# Side-chain requirements of a minibinder against a mayfly cystatin

The surface covered by the binder was a stretch of β-sheet and its adjoining loops on a cystatin domain-containing protein from *Cloeon dipterum*. The binder was a helical miniprotein of 87 residues.

Target sequence: MSRVVCGGAAPARDASDEVQNVCDQVKPRVEQILGASLTQYRALKYRPQTVAGINYFVKVDTGNGNFLHLRIYKNLKGEVELSGLQEGKTELEEIEYFERHLNFD

Starting binder sequence: DIEEFIREVKEKFEEAFEDFEERVRDIESLDEAYELFDEFMEEFLKENGIDEKLLEMYEESDEGYDVERYLPNYFTRKFDRFMRELR

Predicted complex (target, then binder):
């Protein structure tokens, strides 16, 4: 049985301590948007996207079966900014691309 | 000269991006498009030494351009447009 492999598509990666740190830096902004404090906030999976800096798409477990998807930009100096947030995600929903919608000044 | 650097990078990117778009015209999957664009972007940045030049320029602000924001935002807009247009 032959398997067709389409271009270098790769699955989401397990979040590392570095990815957790990036998520932690934007946590105050996440809490501000949600209007709530998060006692559980664990990055699970992510996808990086290169732009002379990195856009991160991250699945975050906030406990009680609740999940967020975050979009975070990190510049070459390591400074981070939350650029998108999706609420109401389920455990089985895979992290994927979504358009930025925050910080429209 | 930061202004000239930005102009040259954008010109080179537009040419490479048109060629990339032609090569991937038949993509059917958003996940595949995401990964192919990321590979293309990594190669472009590496071949043209963009990250290194941007880091050098971060120490020398330019009144006409915010080098820290301009090119990464330009590339991010291209990424978002590419993904949007595949739908």
């Amino acid at each position: 049985m032959s398997r067709v492999v389409c271009g270098g598509a790769a699955p989401a990666r397990d979040a590392s301590d570095e990815v957790q740190n990036v998520c932690d830096q934007v946590k105050p902004r996440v809490e501000q948007i949600l209007g709530a404090s998060l006692t559980q906030y664990r990055a699970l999976k992510y996808r990086p996207q290169t732009v002379a800096g990195i856009n991160y798409f991250v699945k975050v477990d906030t406990g009680n079966g609740n999940f967020l998807h975050l979009r975070i930009y990190k510049n070459l100096k390591g400074e981070v900014e939350l650029s998108g947030l999706q609420e109401g995600k389920t455990e089985l929903e895979e992290i994927e691309y979504f358009e930025r919608h925050l910080n429209f000044d | 000269d930061i202004e000239e650097f930005i102009r040259e990078v954008k010109e080179k990117f537009e040419e490479a991006f048109e060629d990339f778009e032609e090569r991937v015209r038949d993509i059917e999957s958003l996940d595949e498009a995401y990964e192919l664009f990321d590979e293309f972007m990594e190669e472009f940045l590496k071949e043209n030494g963009i990250d290194e030049k941007l880091l050098e320029m971060y120490e020398e602000s330019d009144e006409g351009y915010d080098v820290e924001r301009y090119l990464p935002n330009y590339f991010t807009r291209k990424f978002d447009r590419f993904m949007r247009e595949l739908r």

Binder helix 2 lay along the target strand from R47 to T50, and helix 3 met the target loop at L76 and K77. Helix 4 crossed the target's V51 and A52 and extended to its R71, Y97, E99 and R100.

All structures and shifts in binding described here were computed, and none was confirmed by measurement. Each trial altered the best design so far, termed the reference, and was compared with it.

## 1. L45M

The L45M variant showed a predicted loss in affinity and was not retained. On helix 2, L45 had rested against target A52, and methionine reached target V51 as well. Elsewhere, binder E42 lost its hydrogen bond to target T50, and binder Y58 its packing against target L76, which may have outweighed the added contact.

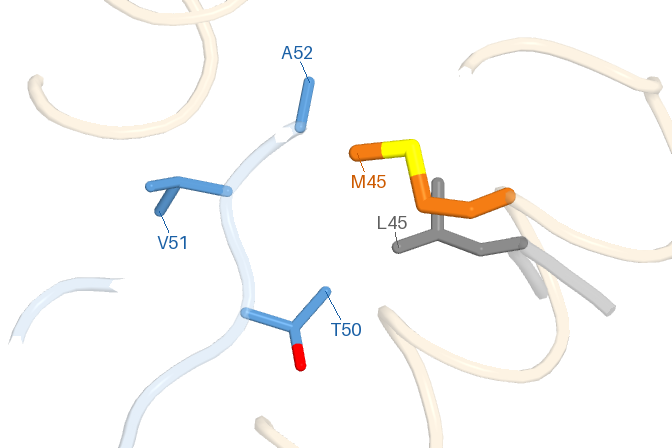
L45M beside target T50, V51 and A52, with the old side chain gray, the new one orange and target residues blue. Here and below, any dashes link polar atoms that lie close in one sampled model; only those that persist from model to model count as bonds in the text.

## 2. F75L

For F75L, binding was expected to be far weaker than that of the reference. The ring of F75, on helix 4, had covered target V51 and A52, and with leucine the binder could not be placed reliably. These small nonpolar residues may need a broad, flat partner.

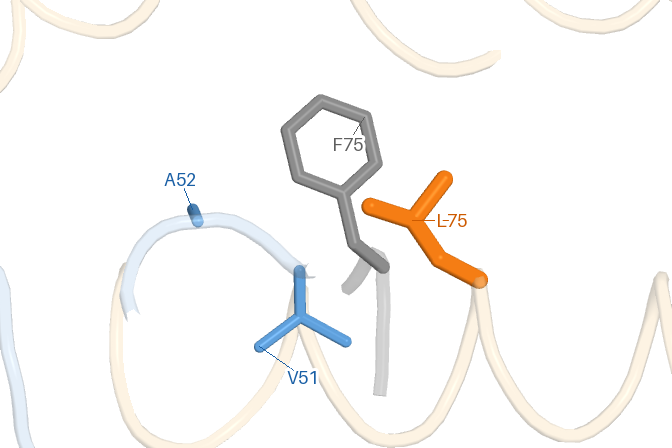
F75L with target V51 and A52.

## 3. L36I, F37Y, L54A and Y58L

For L36I, F37Y, L54A and Y58L together, the computed verdict was a large loss. Binder L54 and Y58 had flanked target L76, whereas binder F37 only grazed target Q49 and binder L36 had no persistent partner. Shrinking the helix 3 side chains plausibly uncovered the target leucine, but no dependable complex emerged to show this.

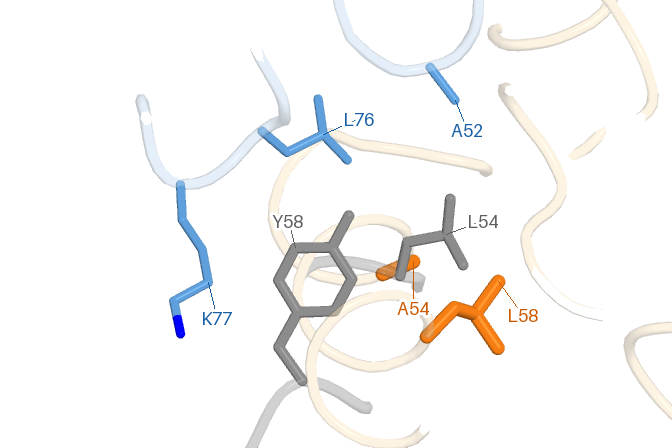
Y58L and L54A, overlaid on the reference pose, with target A52, L76 and K77.

## 4. M41W, E68Q, T76I and F79H

Introducing M41W, E68Q, T76I and F79H was predicted to weaken binding greatly, and left the binding mode uncertain. Isoleucine lacks the hydroxyl available to binder T76 for its hydrogen bond with target N55. Histidine also brought polarity where binder F79 had met target Q49, F57 and Y97. Neither effect could be separated from the other changes.

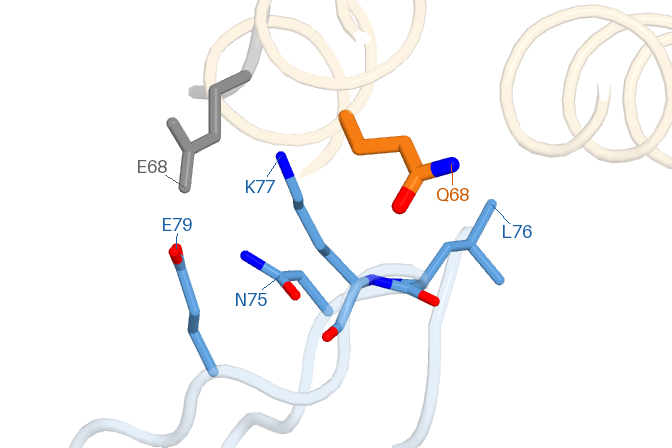
E68Q with target N75, L76, K77 and E79.

## 5. L36Q

Variant L36Q showed essentially no change in predicted affinity and was not adopted. Neither side chain at this helix 2 position engaged the target consistently, which probably explains the tolerance for a polar amide.

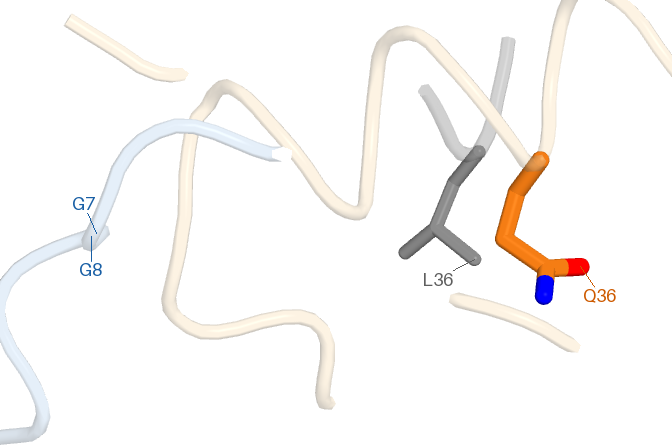
L36Q near target G7 and G8.

## 6. F75M

Binding of the F75M variant was expected to fall far below that of the reference. Like leucine, methionine gave no well-defined complex. Both are hydrophobic, so the shape and rigidity of the aromatic ring over target V51 and A52 appeared to matter beyond its nonpolar character.

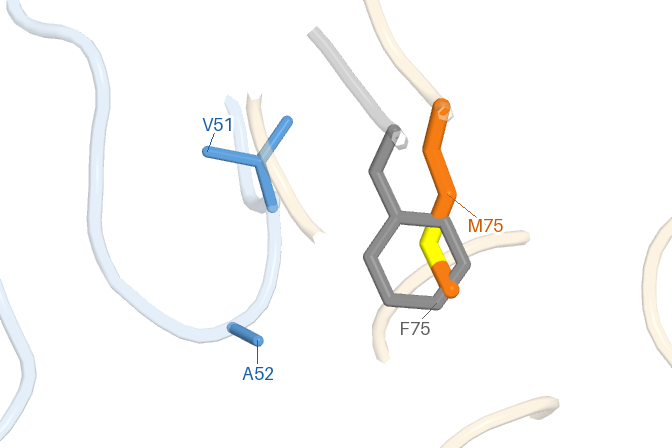
F75M, overlaid on the reference pose, with target V51 and A52.

## 7. M41F, E42Q, P72M and F79I

The combination of M41F, E42Q, P72M and F79I returned a large computed loss. Binder M41 and E42 had contacted target T50, while binder P72 sat against target A52 and Y73. Added bulk at 41 or 72, or removal of the ring at 79, could have spoiled the fit, but the model was too uncertain to decide.

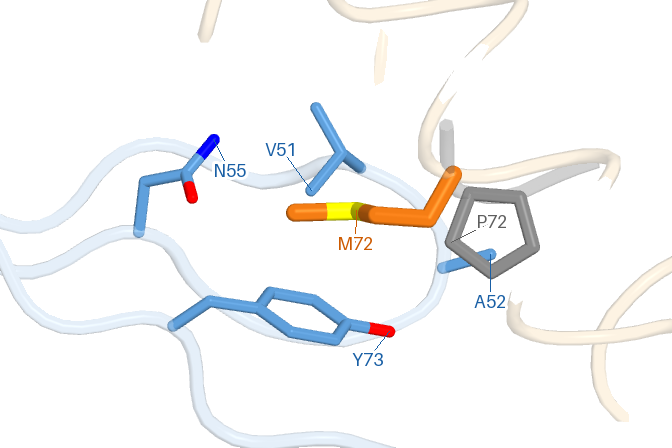
P72M, overlaid on the reference pose, with target V51, A52, N55 and Y73.

## 8. L45V, L54I, E68K and N73A

Together, L45V, L54I, E68K and N73A sharply weakened modelled binding, and no reliable arrangement was found. Binder E68 and N73 had formed hydrogen bonds with target N75 and R100, respectively, and the leucines had touched target A52 and L76. Lysine might have relieved repulsion from target E79, but any such benefit was hidden. The starting design remained the reference.

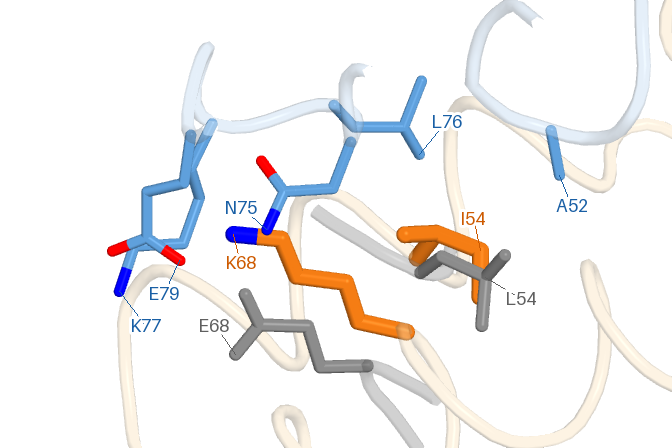
E68K and L54I, overlaid on the reference pose, with target A52, N75, L76, K77 and E79.

## 9. Y34F

Variant Y34F showed a predicted gain in affinity and became the reference. On helix 2, Y34 had lain against target R47, Q49, F57 and Y97 and hydrogen-bonded to the backbone of target P48. Phenylalanine kept only the packing with Y97, while binder R69 gained a salt bridge to target E81.

The contacts did not readily explain the gain, since that bridge had also appeared in trial 5 without benefit. Possibly, stripping water from the tyrosine hydroxyl had cost more than its hydrogen bond repaid.

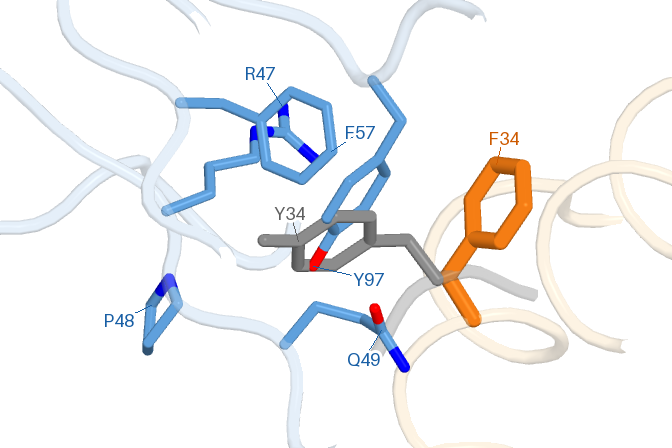
Y34F with target R47, P48, Q49, F57 and Y97.

## 10. P72E

For P72E, binding was expected to be much weaker than that of the new reference. Glutamate on helix 4 kept proline's contact with target Y73, exchanged target A52 for V51, and formed a salt bridge with target R100. Binder T76 meanwhile lost its hydrogen bond to target N55. A long, charged side chain seemed ill suited to this largely nonpolar site, even with an ionic partner.

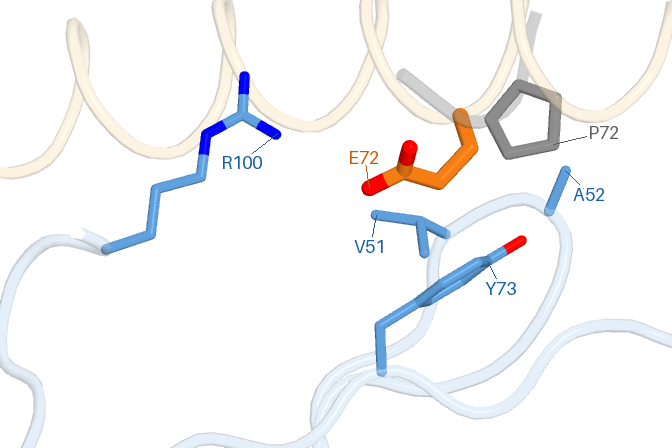
P72E with target V51, A52, Y73 and R100.

## 11. L55V

The computed verdict on L55V was neutral, and leucine was kept. Both residues touched target L76 from helix 3, and binder Y58 regained its contact with that residue. A smaller hydrophobic side chain apparently sufficed here.

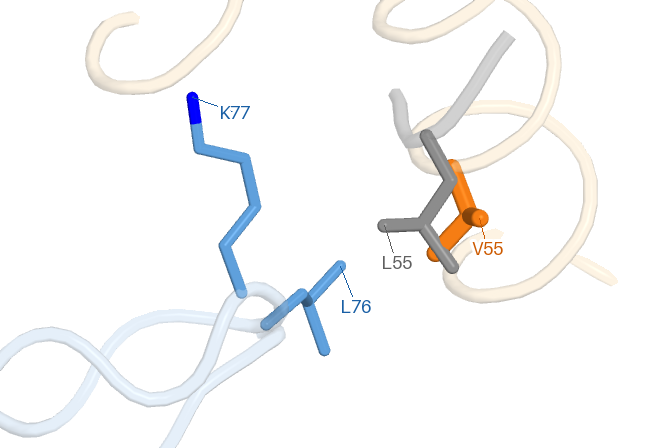
L55V with target L76 and K77.

## 12. D38E

Placing D38E in the binder was predicted to weaken binding markedly. Glutamate preserved aspartate's hydrogen bonds to target T50, including its backbone, and added packing against target Q49 and T50. Binder N73 lost a hydrogen bond to target R100, but the contacts hardly accounted for so large a loss. The extra methylene may have strained the approach of helix 2 to the strand.

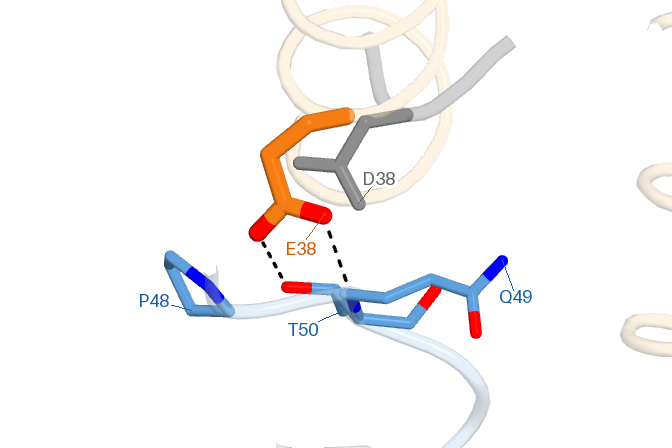
D38E with target P48, Q49 and T50.

## 13. Y58M, P72A, T76A and M83L

The variant carrying Y58M, P72A, T76A and M83L showed a large predicted loss in affinity. Binder M58 and A72 kept their predecessors' partners. However, A76 gave up the hydrogen bond to target N55, and L83 only brushed target Y97, where methionine had covered Y97, F98 and E99. Thinner contact along helix 4 was a plausible cause, though no change was isolated.

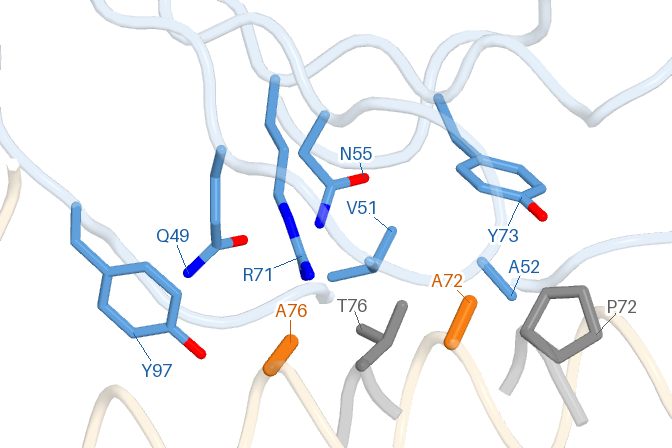
T76A and P72A with target Q49, V51, A52, N55, R71, Y73 and Y97.

## 14. E42H, L45R, D51M and F79L

With E42H, L45R, D51M and F79L, expected binding was far weaker than that of the reference, and the binder's placement was unresolved. Arginine put a charge where binder L45 had met target A52, and F79L removed the ring facing target Q49 and Y97. Either could have contributed, as could disturbing the hydrogen bond from binder E42 to target T50.

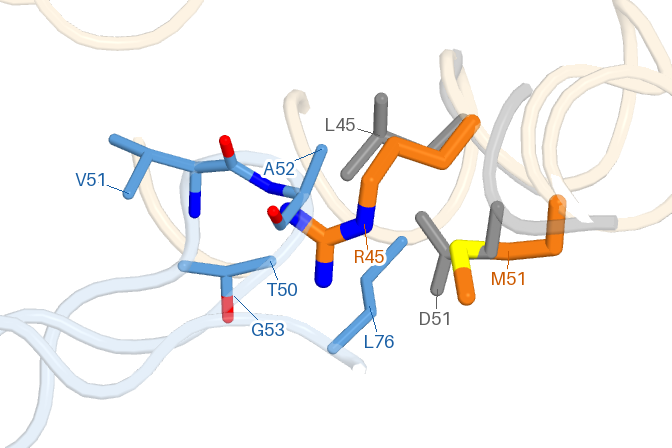
L45R and D51M, overlaid on the reference pose, with target T50, V51, A52, G53 and L76.

## 15. D38S, D51V, F75L and F79G

For D38S, D51V, F75L and F79G, the computed result was a large loss. Binder S38 still bonded to the backbone of target T50, and binder V51 still met target L76. On helix 4, however, L75 scarcely reached target A52, and G79 lost the packing against target Q49 and Y97. This agreed with trial 2, in which F75L alone had been costly.

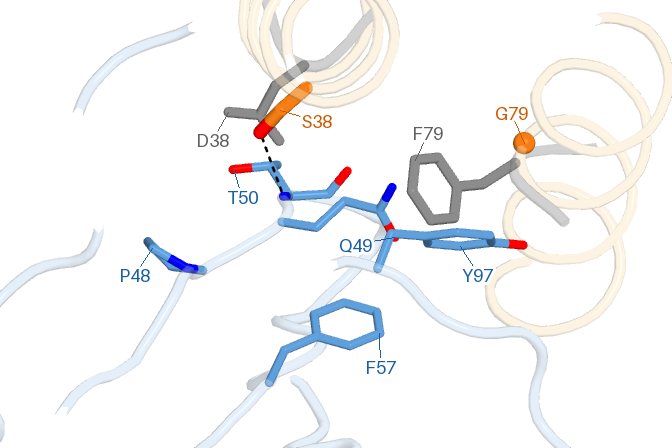
D38S and F79G with target P48, Q49, T50, F57 and Y97.

## 16. D38N, P72A, T76D and D80S

Introducing D38N, P72A, T76D and D80S was predicted to strengthen binding, and all four were carried forward with Y34F. Asparagine, which can donate as well as accept hydrogen bonds, engaged the backbone of target P48 in addition to that of T50. Binder A72 fitted against target V51, A52 and Y73.

Binder D76 exchanged threonine's contacts with target N55 and R100 for hydrogen bonds to target Q49 and Y97, and took over the salt bridge to target R71 from binder D80. Serine at 80 hydrogen-bonded to target E99, where two acids had previously been neighbours. Relocating the charge may thus have preserved an attraction while easing a repulsion. The gain nevertheless belonged to the whole set, and P72A had also featured in the loss of trial 13.

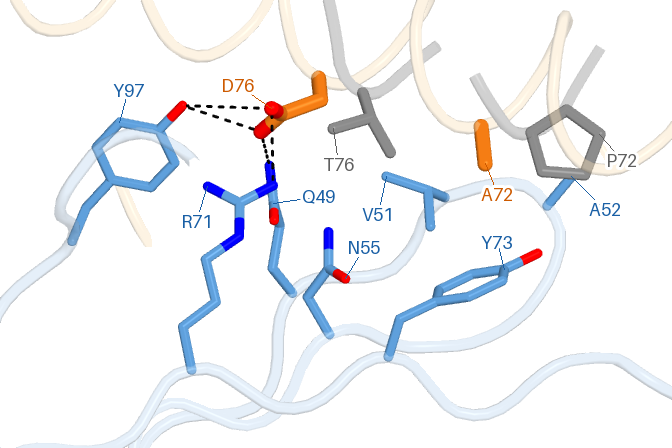
T76D and P72A with target Q49, V51, A52, N55, R71, Y73 and Y97.

## 17. E59D

Variant E59D showed no appreciable change in predicted affinity and was not kept. Neither acid on helix 3 made lasting contact with the target, so shortening the side chain presumably mattered little.

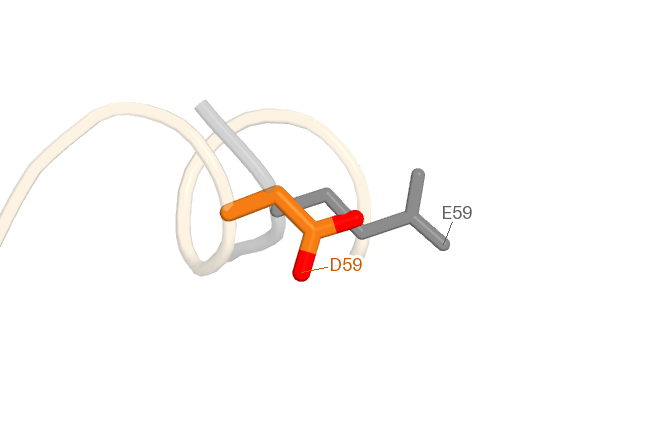
E59D, with no target residue close enough to be drawn.

## 18. D31E, E42Y, A72L and R84Y

For D31E, E42Y, A72L and R84Y, binding was expected to be far weaker than that of the reference. Binder E31 maintained the salt bridge to target R47, but Y42 lost the hydrogen bond to target T50, and Y84 the salt bridge to target E99. Leucine at 72, like glutamate earlier, lost contact with target A52. Missing polar contacts and added bulk may both have contributed.

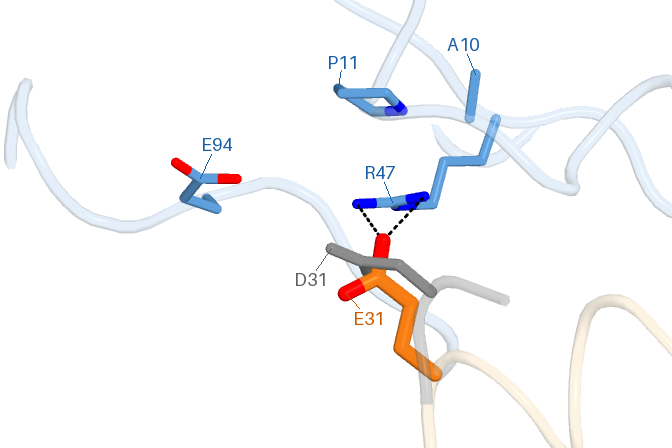
D31E with target A10, P11, R47 and E94.

## 19. N73D

The computed verdict on N73D was neutral, leaving the reference unchanged. On helix 4, asparagine had only skimmed target R100, whereas aspartate formed a salt bridge with it, and binder R69 gained contact with target F104. Competition from water may have left the new ion pair with little net value.

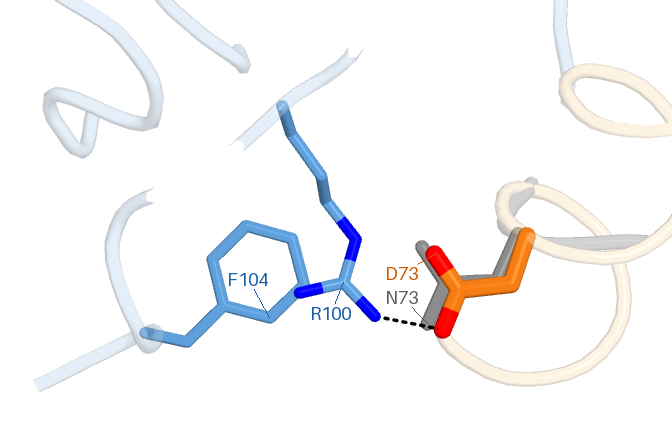
N73D with target R100 and F104.

## The final design and the preferences of the target

The best design was that of trial 16, carrying Y34F, D38N, P72A, T76D and D80S. Its predicted binding was far better than that of the starting design, and its interface was modelled with confidence.

Final binder sequence: DIEEFIREVKEKFEEAFEDFEERVRDIESLDEAFELFNEFMEEFLKENGIDEKLLEMYEESDEGYDVERYLANYFDRKFSRFMRELR

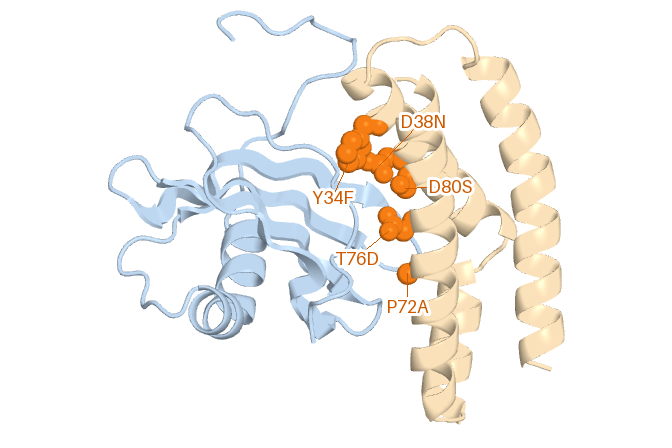
The final complex, with the target pale blue, the binder pale orange and side chains that differ from the start as orange spheres.

On helix 2, the predictions favoured phenylalanine at 34, which in the final model lay against target R47, P48, Q49 and Y97. They also favoured a short hydrogen-bonding residue at 38 facing the strand backbone, with binder E42 retained beside target T50. Helix 3 supplied hydrophobic cover for target L76 and accepted valine at 55.

On helix 4, the clearest preference was for phenylalanine at 75, against target V51. Largely on the evidence of combined changes, the predictions also favoured a compact residue at 72, phenylalanine at 79, aspartate at 76 facing target R71, and serine at 80 and arginine at 84 facing target E99.

They argued against aliphatic replacements at binder position 75, long or charged side chains at 72, glutamate at 38 and methionine at 45. An added contact or salt bridge did not by itself ensure better predicted binding, which appeared to depend more on side chains of suitable size and shape.